The target is the mannose-specific IIB component of a Lactobacillus PTS system: MKILLTSHGHLAQGIASGFEFIAGKSDHIMTLELDERGIGSYRNRLQELLDGETESVLILADLKGGTPYNESFKYYLTHTEKTRVVSGLNLPMLLELVPPII

The starting binder is a nanobody (VHH): QVQLQESGGGLVQAGGSLRLSCAASRSDFIIIIVNWYRQPPGMQRELVATIIGPTDTSYADSVKGRFTISRDRARNTVYLQMNSLKPEDTGVYYCNALLLNRLTFELQDYWGQGTQVTVSS

The site combines nonpolar target residues, including M1, I3, V86, M93, L97 and P99, with the charged K64, R84 and E96. From the binder's CDR3, L100, F105 and L107 gather around target M1, R102 hydrogen-bonds to the backbone of target E96, and L98 and D109 meet target R84. In CDR2, I52, P54 and D56 lie against target V86, M93 and K64, respectively. CDR1 residue I30 and framework residue R73 both reach target E96.

Numbering is sequential along each chain and follows no antibody scheme. All structures and binding effects here are computed rather than measured. Each design makes replacements in the baseline, the best binder so far.

Does the P54->H + L100->D + D109->Q design outperform the starting binder?

Prediction: No, it underperforms by far. Binder P54 and L100 have nonpolar partners in the baseline, and D109 forms a salt bridge with target R84. The new design cannot be placed reliably, so its contacts are unknown and no single replacement can be blamed.

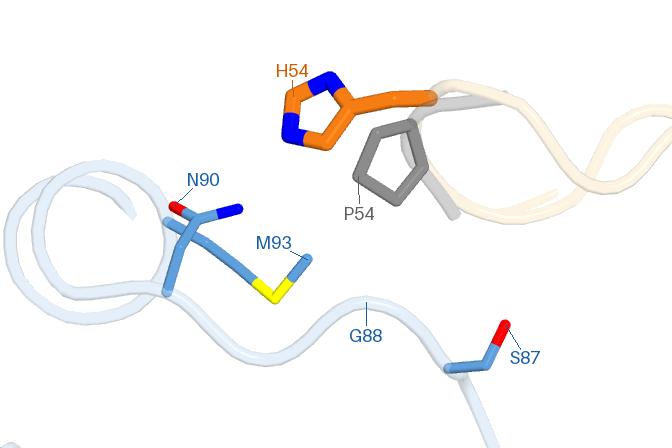
P54->H is overlaid on the earlier pose near target S87, G88 and M93, with the old side chain gray, the new one orange and the target blue. Only one of the repeated predictions is pictured each time, with dashes for its possible hydrogen bonds; only those that persist from model to model count as bonds in the text.

Is the binder worse after I30->H + L107->V?

Prediction: Yes, it binds far worse. Binder I30 rests against target E96 and binder L107 against target M1, but no dependable pose emerges after the change. Added polarity at 30, shorter reach at 107, or both could be responsible.

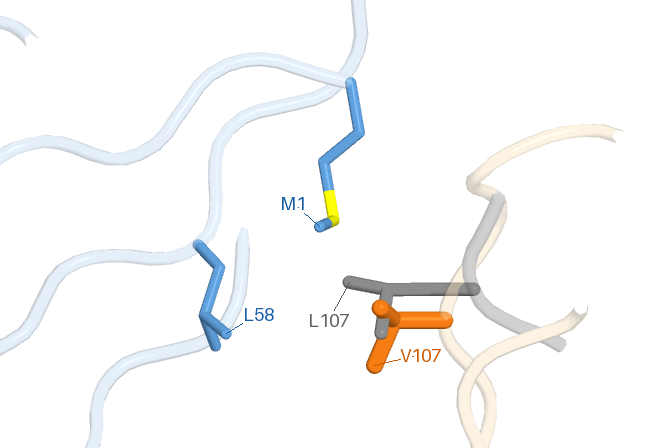
L107->V is shown with target M1 and L58.

Does L98->I + L100->I + L107->T hurt or help binding?

Prediction: It hurts greatly. Between them, these leucines cover target R84, M1 and L97, and without them the binder's placement is uncertain. Each new side chain branches closer to the backbone, which may fit this surface poorly.

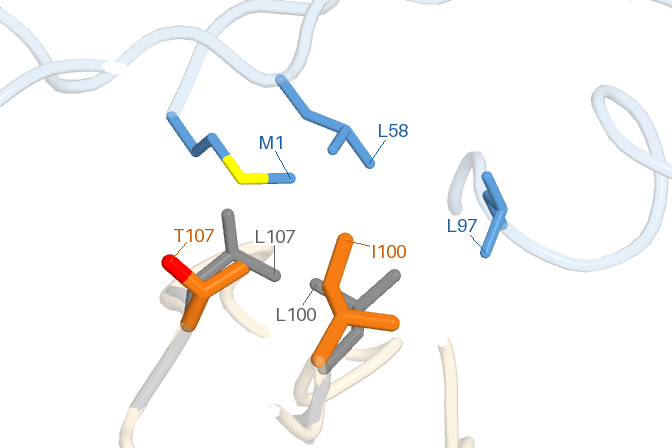
L100->I + L107->T is overlaid on the earlier pose beside target M1, L58 and L97.

True or false: relative to the baseline, I52->E would favor binding?

Prediction: True. Binder I52 leans on target V86, whereas E52 forms a salt bridge with target K64 and hydrogen-bonds to the side chain and backbone of target S87. The carboxylate seems to use polar partners that isoleucine cannot. Binder I30 and I32 also gain contact with target L97, and I32 with target V86, while binder P54 leaves target M93. This design becomes the baseline.

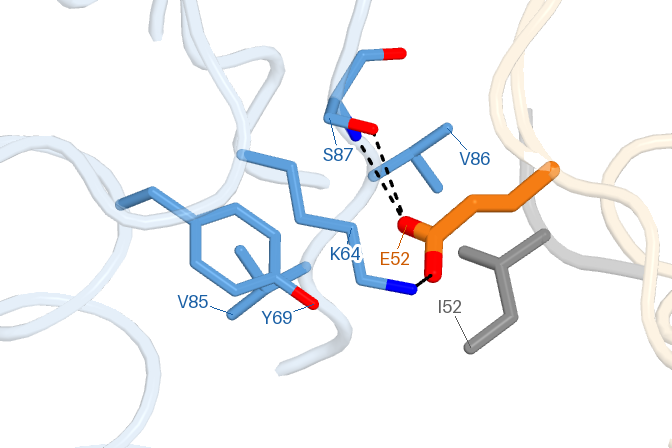
I52->E is shown with target K64, V86 and S87.

Does the R102->K design outperform this baseline at binding?

Prediction: No, they perform alike. Binder R102 hydrogen-bonds to the backbone of target E96, while lysine finds no lasting partner. That bond may contribute little, at least when the positive charge remains. The baseline keeps R102.

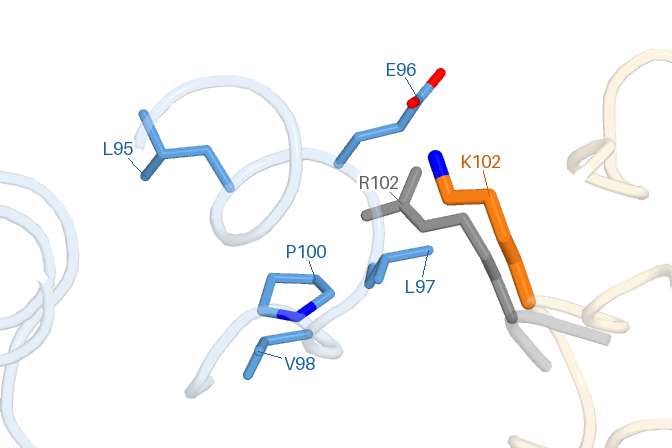
R102->K is shown beside target E96, L97 and V98.

Is the binder worse after F105->L?

Prediction: Yes, it binds much worse. The ring of binder F105 nestles among target M1, I3, H28 and P99, and the leucine design has no trustworthy pose. Being hydrophobic is apparently not enough at this position.

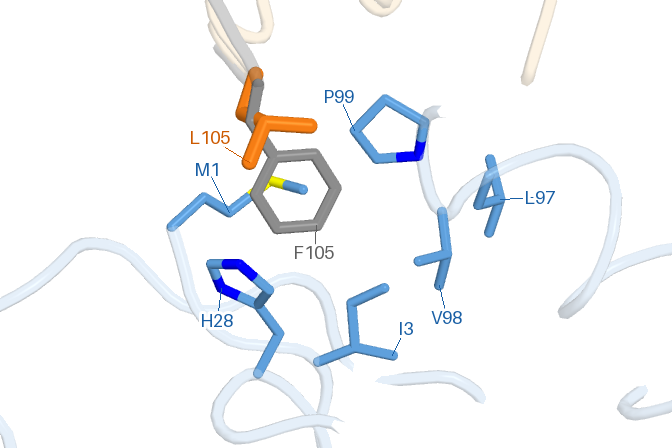
F105->L is shown among target M1, I3, H28 and P99.

Does G53->D hurt or help binding?

Prediction: It hurts. Binder G53 only grazes target V86, S87 and M93. Aspartate puts a negative charge near target E96, and repulsion is a likely cost. Binder I32 also loses contact with target V86 and L97, and binder E52 fits less closely against target K64.

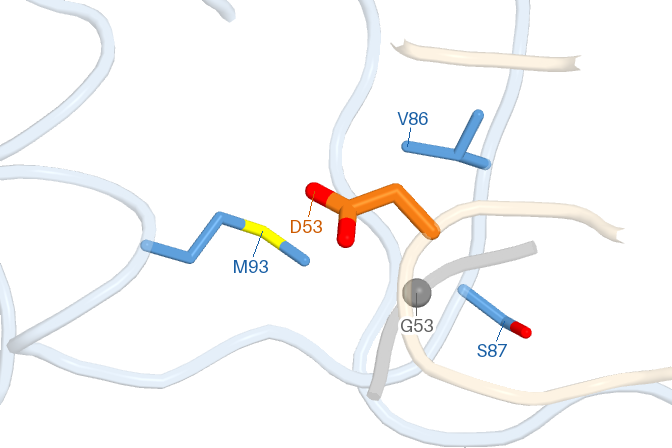
G53->D is shown with target V86, S87 and M93.

True or false: F105->D would favor binding?

Prediction: False; it would disfavor binding. Of the ring's contacts, aspartate retains only a brush with target M1, although binder D56 gains contact with target S87. Losing the broad aromatic surface probably matters, but the contacts do not explain why aspartate costs less than leucine.

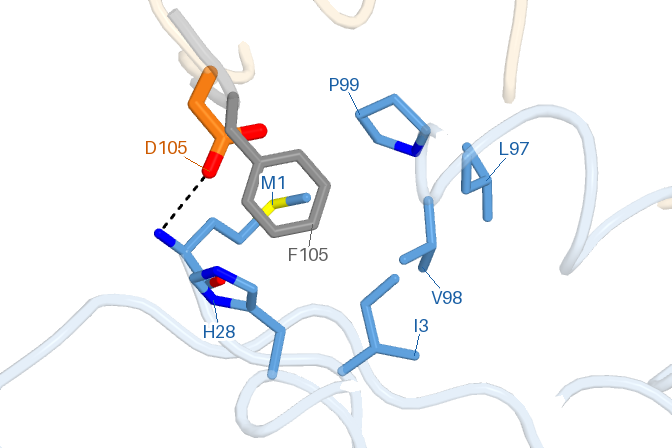
F105->D is shown among target M1, I3, H28 and P99.

Does the G53->V + P54->G design outperform the baseline?

Prediction: Yes, it outperforms. Binder V53 settles against target M93, which glycine hardly reached, while position 54 goes from firm contact with target G88 to skimming the surface. Binder I32 trades target V86 for L58, binder F105 adds target V98, and binder E52 loses its salt bridge with target K64. Valine may supply nonpolar contact while glycine lets the loop adjust, but their effects cannot be separated. Both are carried forward.

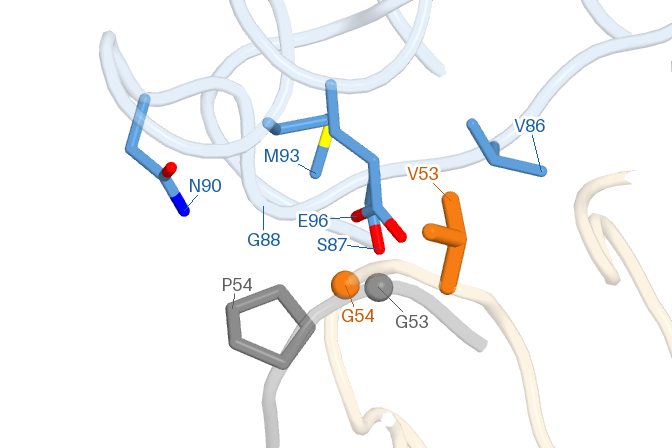
G53->V + P54->G is shown near target S87, G88, M93 and E96.

Is the binder worse after L100->D?

Prediction: Yes, it binds worse. Binder L100 sits snugly against target M1 and L97, whereas aspartate scarcely reaches them, and binder D56 loses close contact with target K64. A short, charged side chain seems ill suited to these nonpolar neighbors.

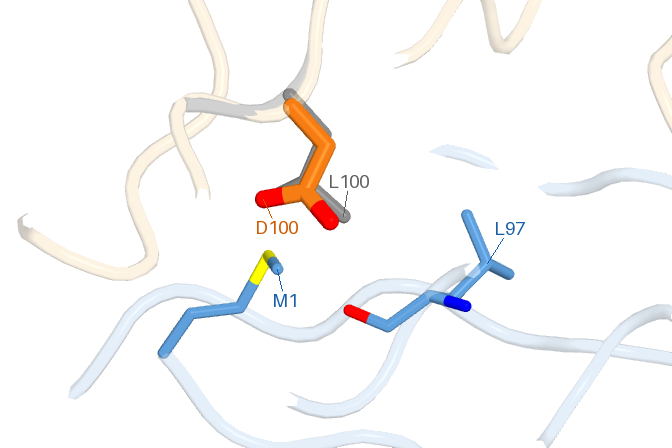
L100->D is shown with target M1 and L97.

Would F105->I + D109->Y hurt or help binding?

Prediction: It hurts severely. The design removes both the ring lying among target M1, I3, H28, V98 and P99 and the charge paired with target R84. Either loss could matter, and the new side chains cannot be located with confidence.

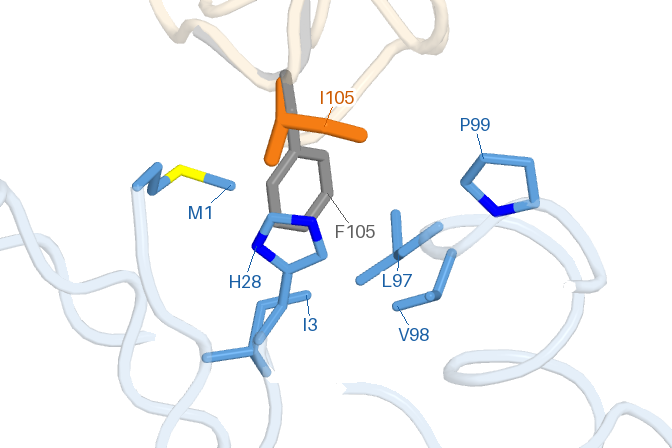
F105->I is shown among target M1, I3, H28, V98 and P99.

True or false: I32->S + I33->R + D56->W would favor binding?

Prediction: False; it would strongly disfavor binding. In the baseline, binder I32 meets target L58 and L97, binder I33 meets target V86, and binder D56 forms a salt bridge with target K64. Making CDR1 polar where it faces nonpolar residues is a plausible cost, but there is no reliable pose, and the bulky tryptophan could contribute too.

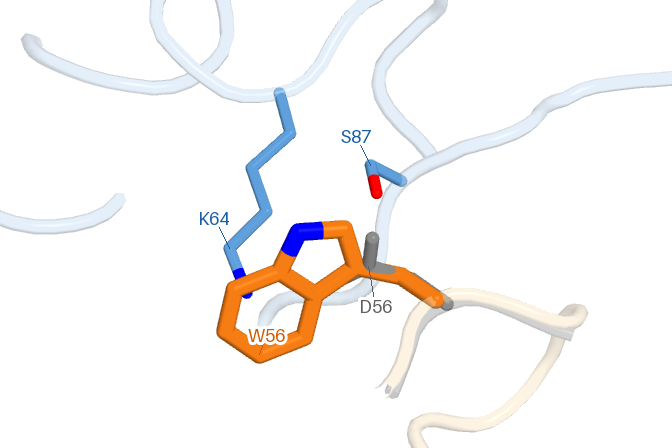
D56->W is overlaid on the earlier pose beside target K64 and S87.

Does the L100->V design outperform the baseline?

Prediction: No, it underperforms. Valine still contacts target M1 and L97, and binder F105 even gains a backbone hydrogen bond with target M1. The contacts leave this result unexplained, though the longer leucine may fill the space better.

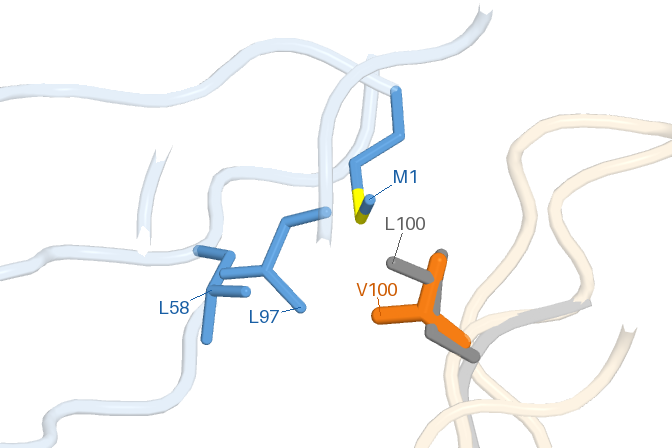
L100->V is shown with target M1, L58 and L97.

Is the binder worse after E52->Q + G54->D + F105->Y?

Prediction: Yes, it binds worse. Binder Q52 keeps glutamate's contacts with target V86 and S87. Binder D54 adds hydrogen bonds to target S87 and G88, and binder Y105 keeps the ring's partners while bonding to the backbone of target L97. These gains do not account for the decline. Losing the charge at 52 or burying new polar groups may cost more than the bonds repay.

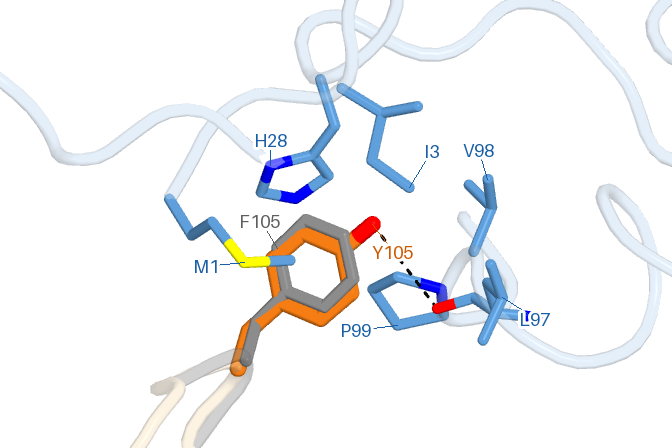
F105->Y is shown among target M1, H28, L97 and P99.

Does E52->I + R102->L + F105->L hurt or help binding?

Prediction: It hurts greatly. The new side chains cannot make the hydrogen bonds from binder E52 to target S87, or from binder R102 to target E96 and V98, and the design finds no convincing pose. Earlier comparisons disfavor both I52 and L105, but the share due to L102 is unknown.

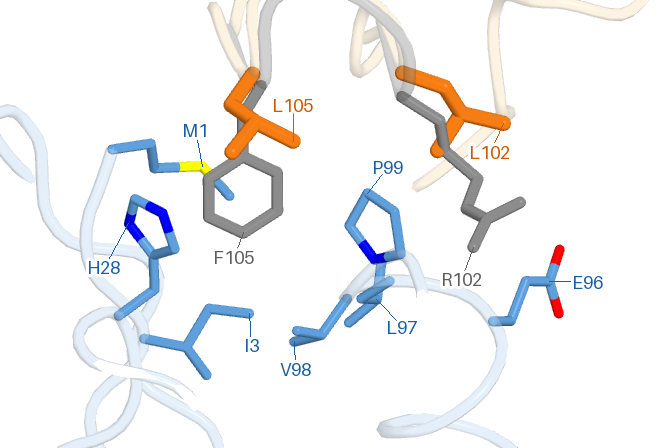
R102->L + F105->L is shown with target M1, H28, E96, V98 and P99.

True or false: V34->L + D56->Y + Q108->G would favor binding?

Prediction: True. Binder Y56 stays against target K64 without aspartate's salt bridge, and binder E52 regains its own bridge to that lysine. Binder L107 loses contact with target L58. Tyrosine may support the lysine's hydrocarbon stem while glutamate pairs with its charge. Binder positions 34 and 108 have no persistent target contact before or after, yet could influence loop shape, so no replacement gets sole credit. All three enter the baseline.

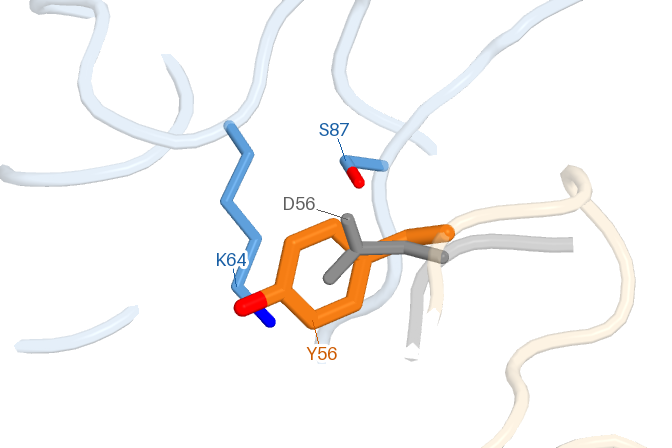
D56->Y is shown with target K64 and S87.

Does the F105->L + L107->G design outperform this baseline?

Prediction: No, it underperforms by a wide margin. Binder L105 keeps target H28 and P99 but loses M1 and I3. Binder G107 only brushes target M1, where leucine covered both M1 and R84. Binder I30 also loses target L97, and binder R102 its hydrogen bond to target V98, suggesting that uncovering this patch loosens neighboring contacts.

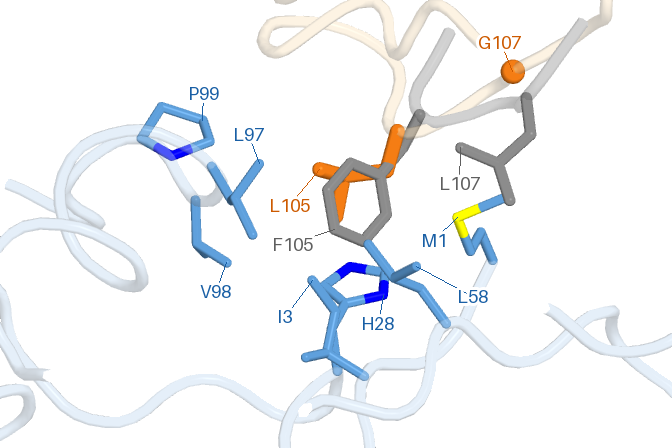
F105->L + L107->G is shown with target M1, I3, H28 and P99.

Is the binder worse after I33->M?

Prediction: No, it binds about the same. Binder I33 rests on target V86, while methionine only skims target V85 and V86. New contacts from binder I32 to target V86 and from binder L107 to target L58 may compensate. The baseline keeps I33.

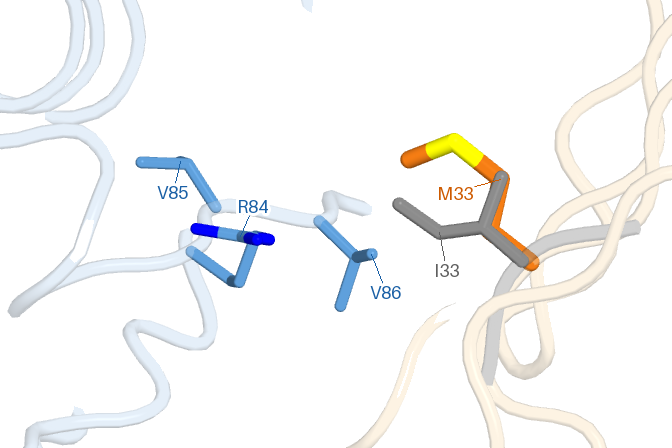
I33->M is shown beside target R84, V85 and V86.

Would I30->H + L100->R + L107->Q hurt or help binding?

Prediction: It hurts severely. The original nonpolar side chains together cover target M1, R84, E96 and L97, and their replacements leave the pose unresolved. Polar or charged groups probably suit the surface around target M1 and L97 poorly, though the individual effects are unknown.

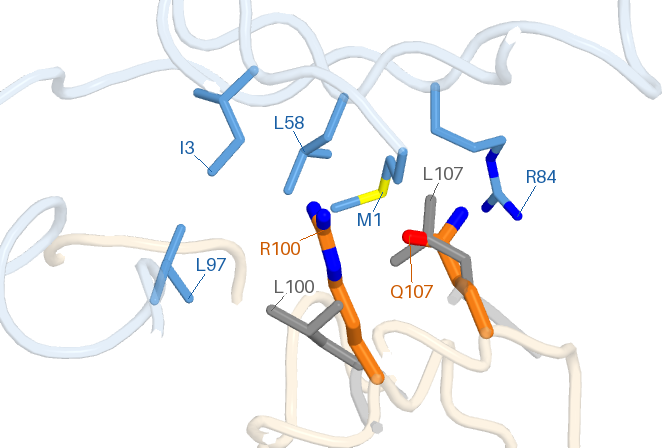
L100->R + L107->Q is overlaid on the earlier pose near target M1, L58, R84 and L97.

The best design overall, predicted to bind far better than the start, carries V34->L + I52->E + G53->V + P54->G + D56->Y + Q108->G: QVQLQESGGGLVQAGGSLRLSCAASRSDFIIIILNWYRQPPGMQRELVATIEVGTYTSYADSVKGRFTISRDRARNTVYLQMNSLKPEDTGVYYCNALLLNRLTFELGDYWGQGTQVTVSS

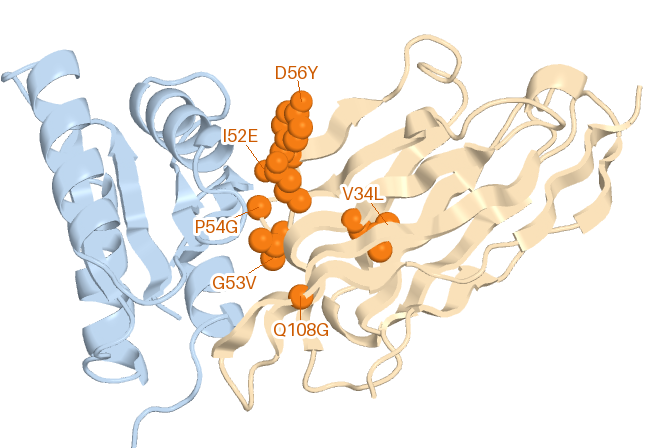
The whole final complex shows the target in pale blue and the binder in pale orange, with side chains that differ from the start as orange spheres.

For this target, the predictions favor a binder that covers the patch around target M1 and L97 with well-fitting nonpolar side chains. The clearest cases are binder F105, which beats leucine and aspartate, and binder L100, which beats valine and aspartate. Binder I30, I32, L98 and L107 extend the nonpolar contact, though their support comes only from combined replacements.

In CDR2, the predictions favor glutamate at 52, facing target K64 and S87. They also favor valine at 53 against target M93, together with glycine at 54, and tyrosine at 56 in the company of binder L34 and G108. Salt bridges from binder R71 and R73 to target E96, and from binder D109 to target R84, complete the modelled interface, although none is tested alone. Lysine at binder position 102 and methionine at 33 are tolerated.

The changes to avoid, by these predictions, are shrinking or charging the CDR3 side chains around target M1 and placing an acid at binder position 53, near target E96. Extra hydrogen bonds alone do not guarantee better predicted binding.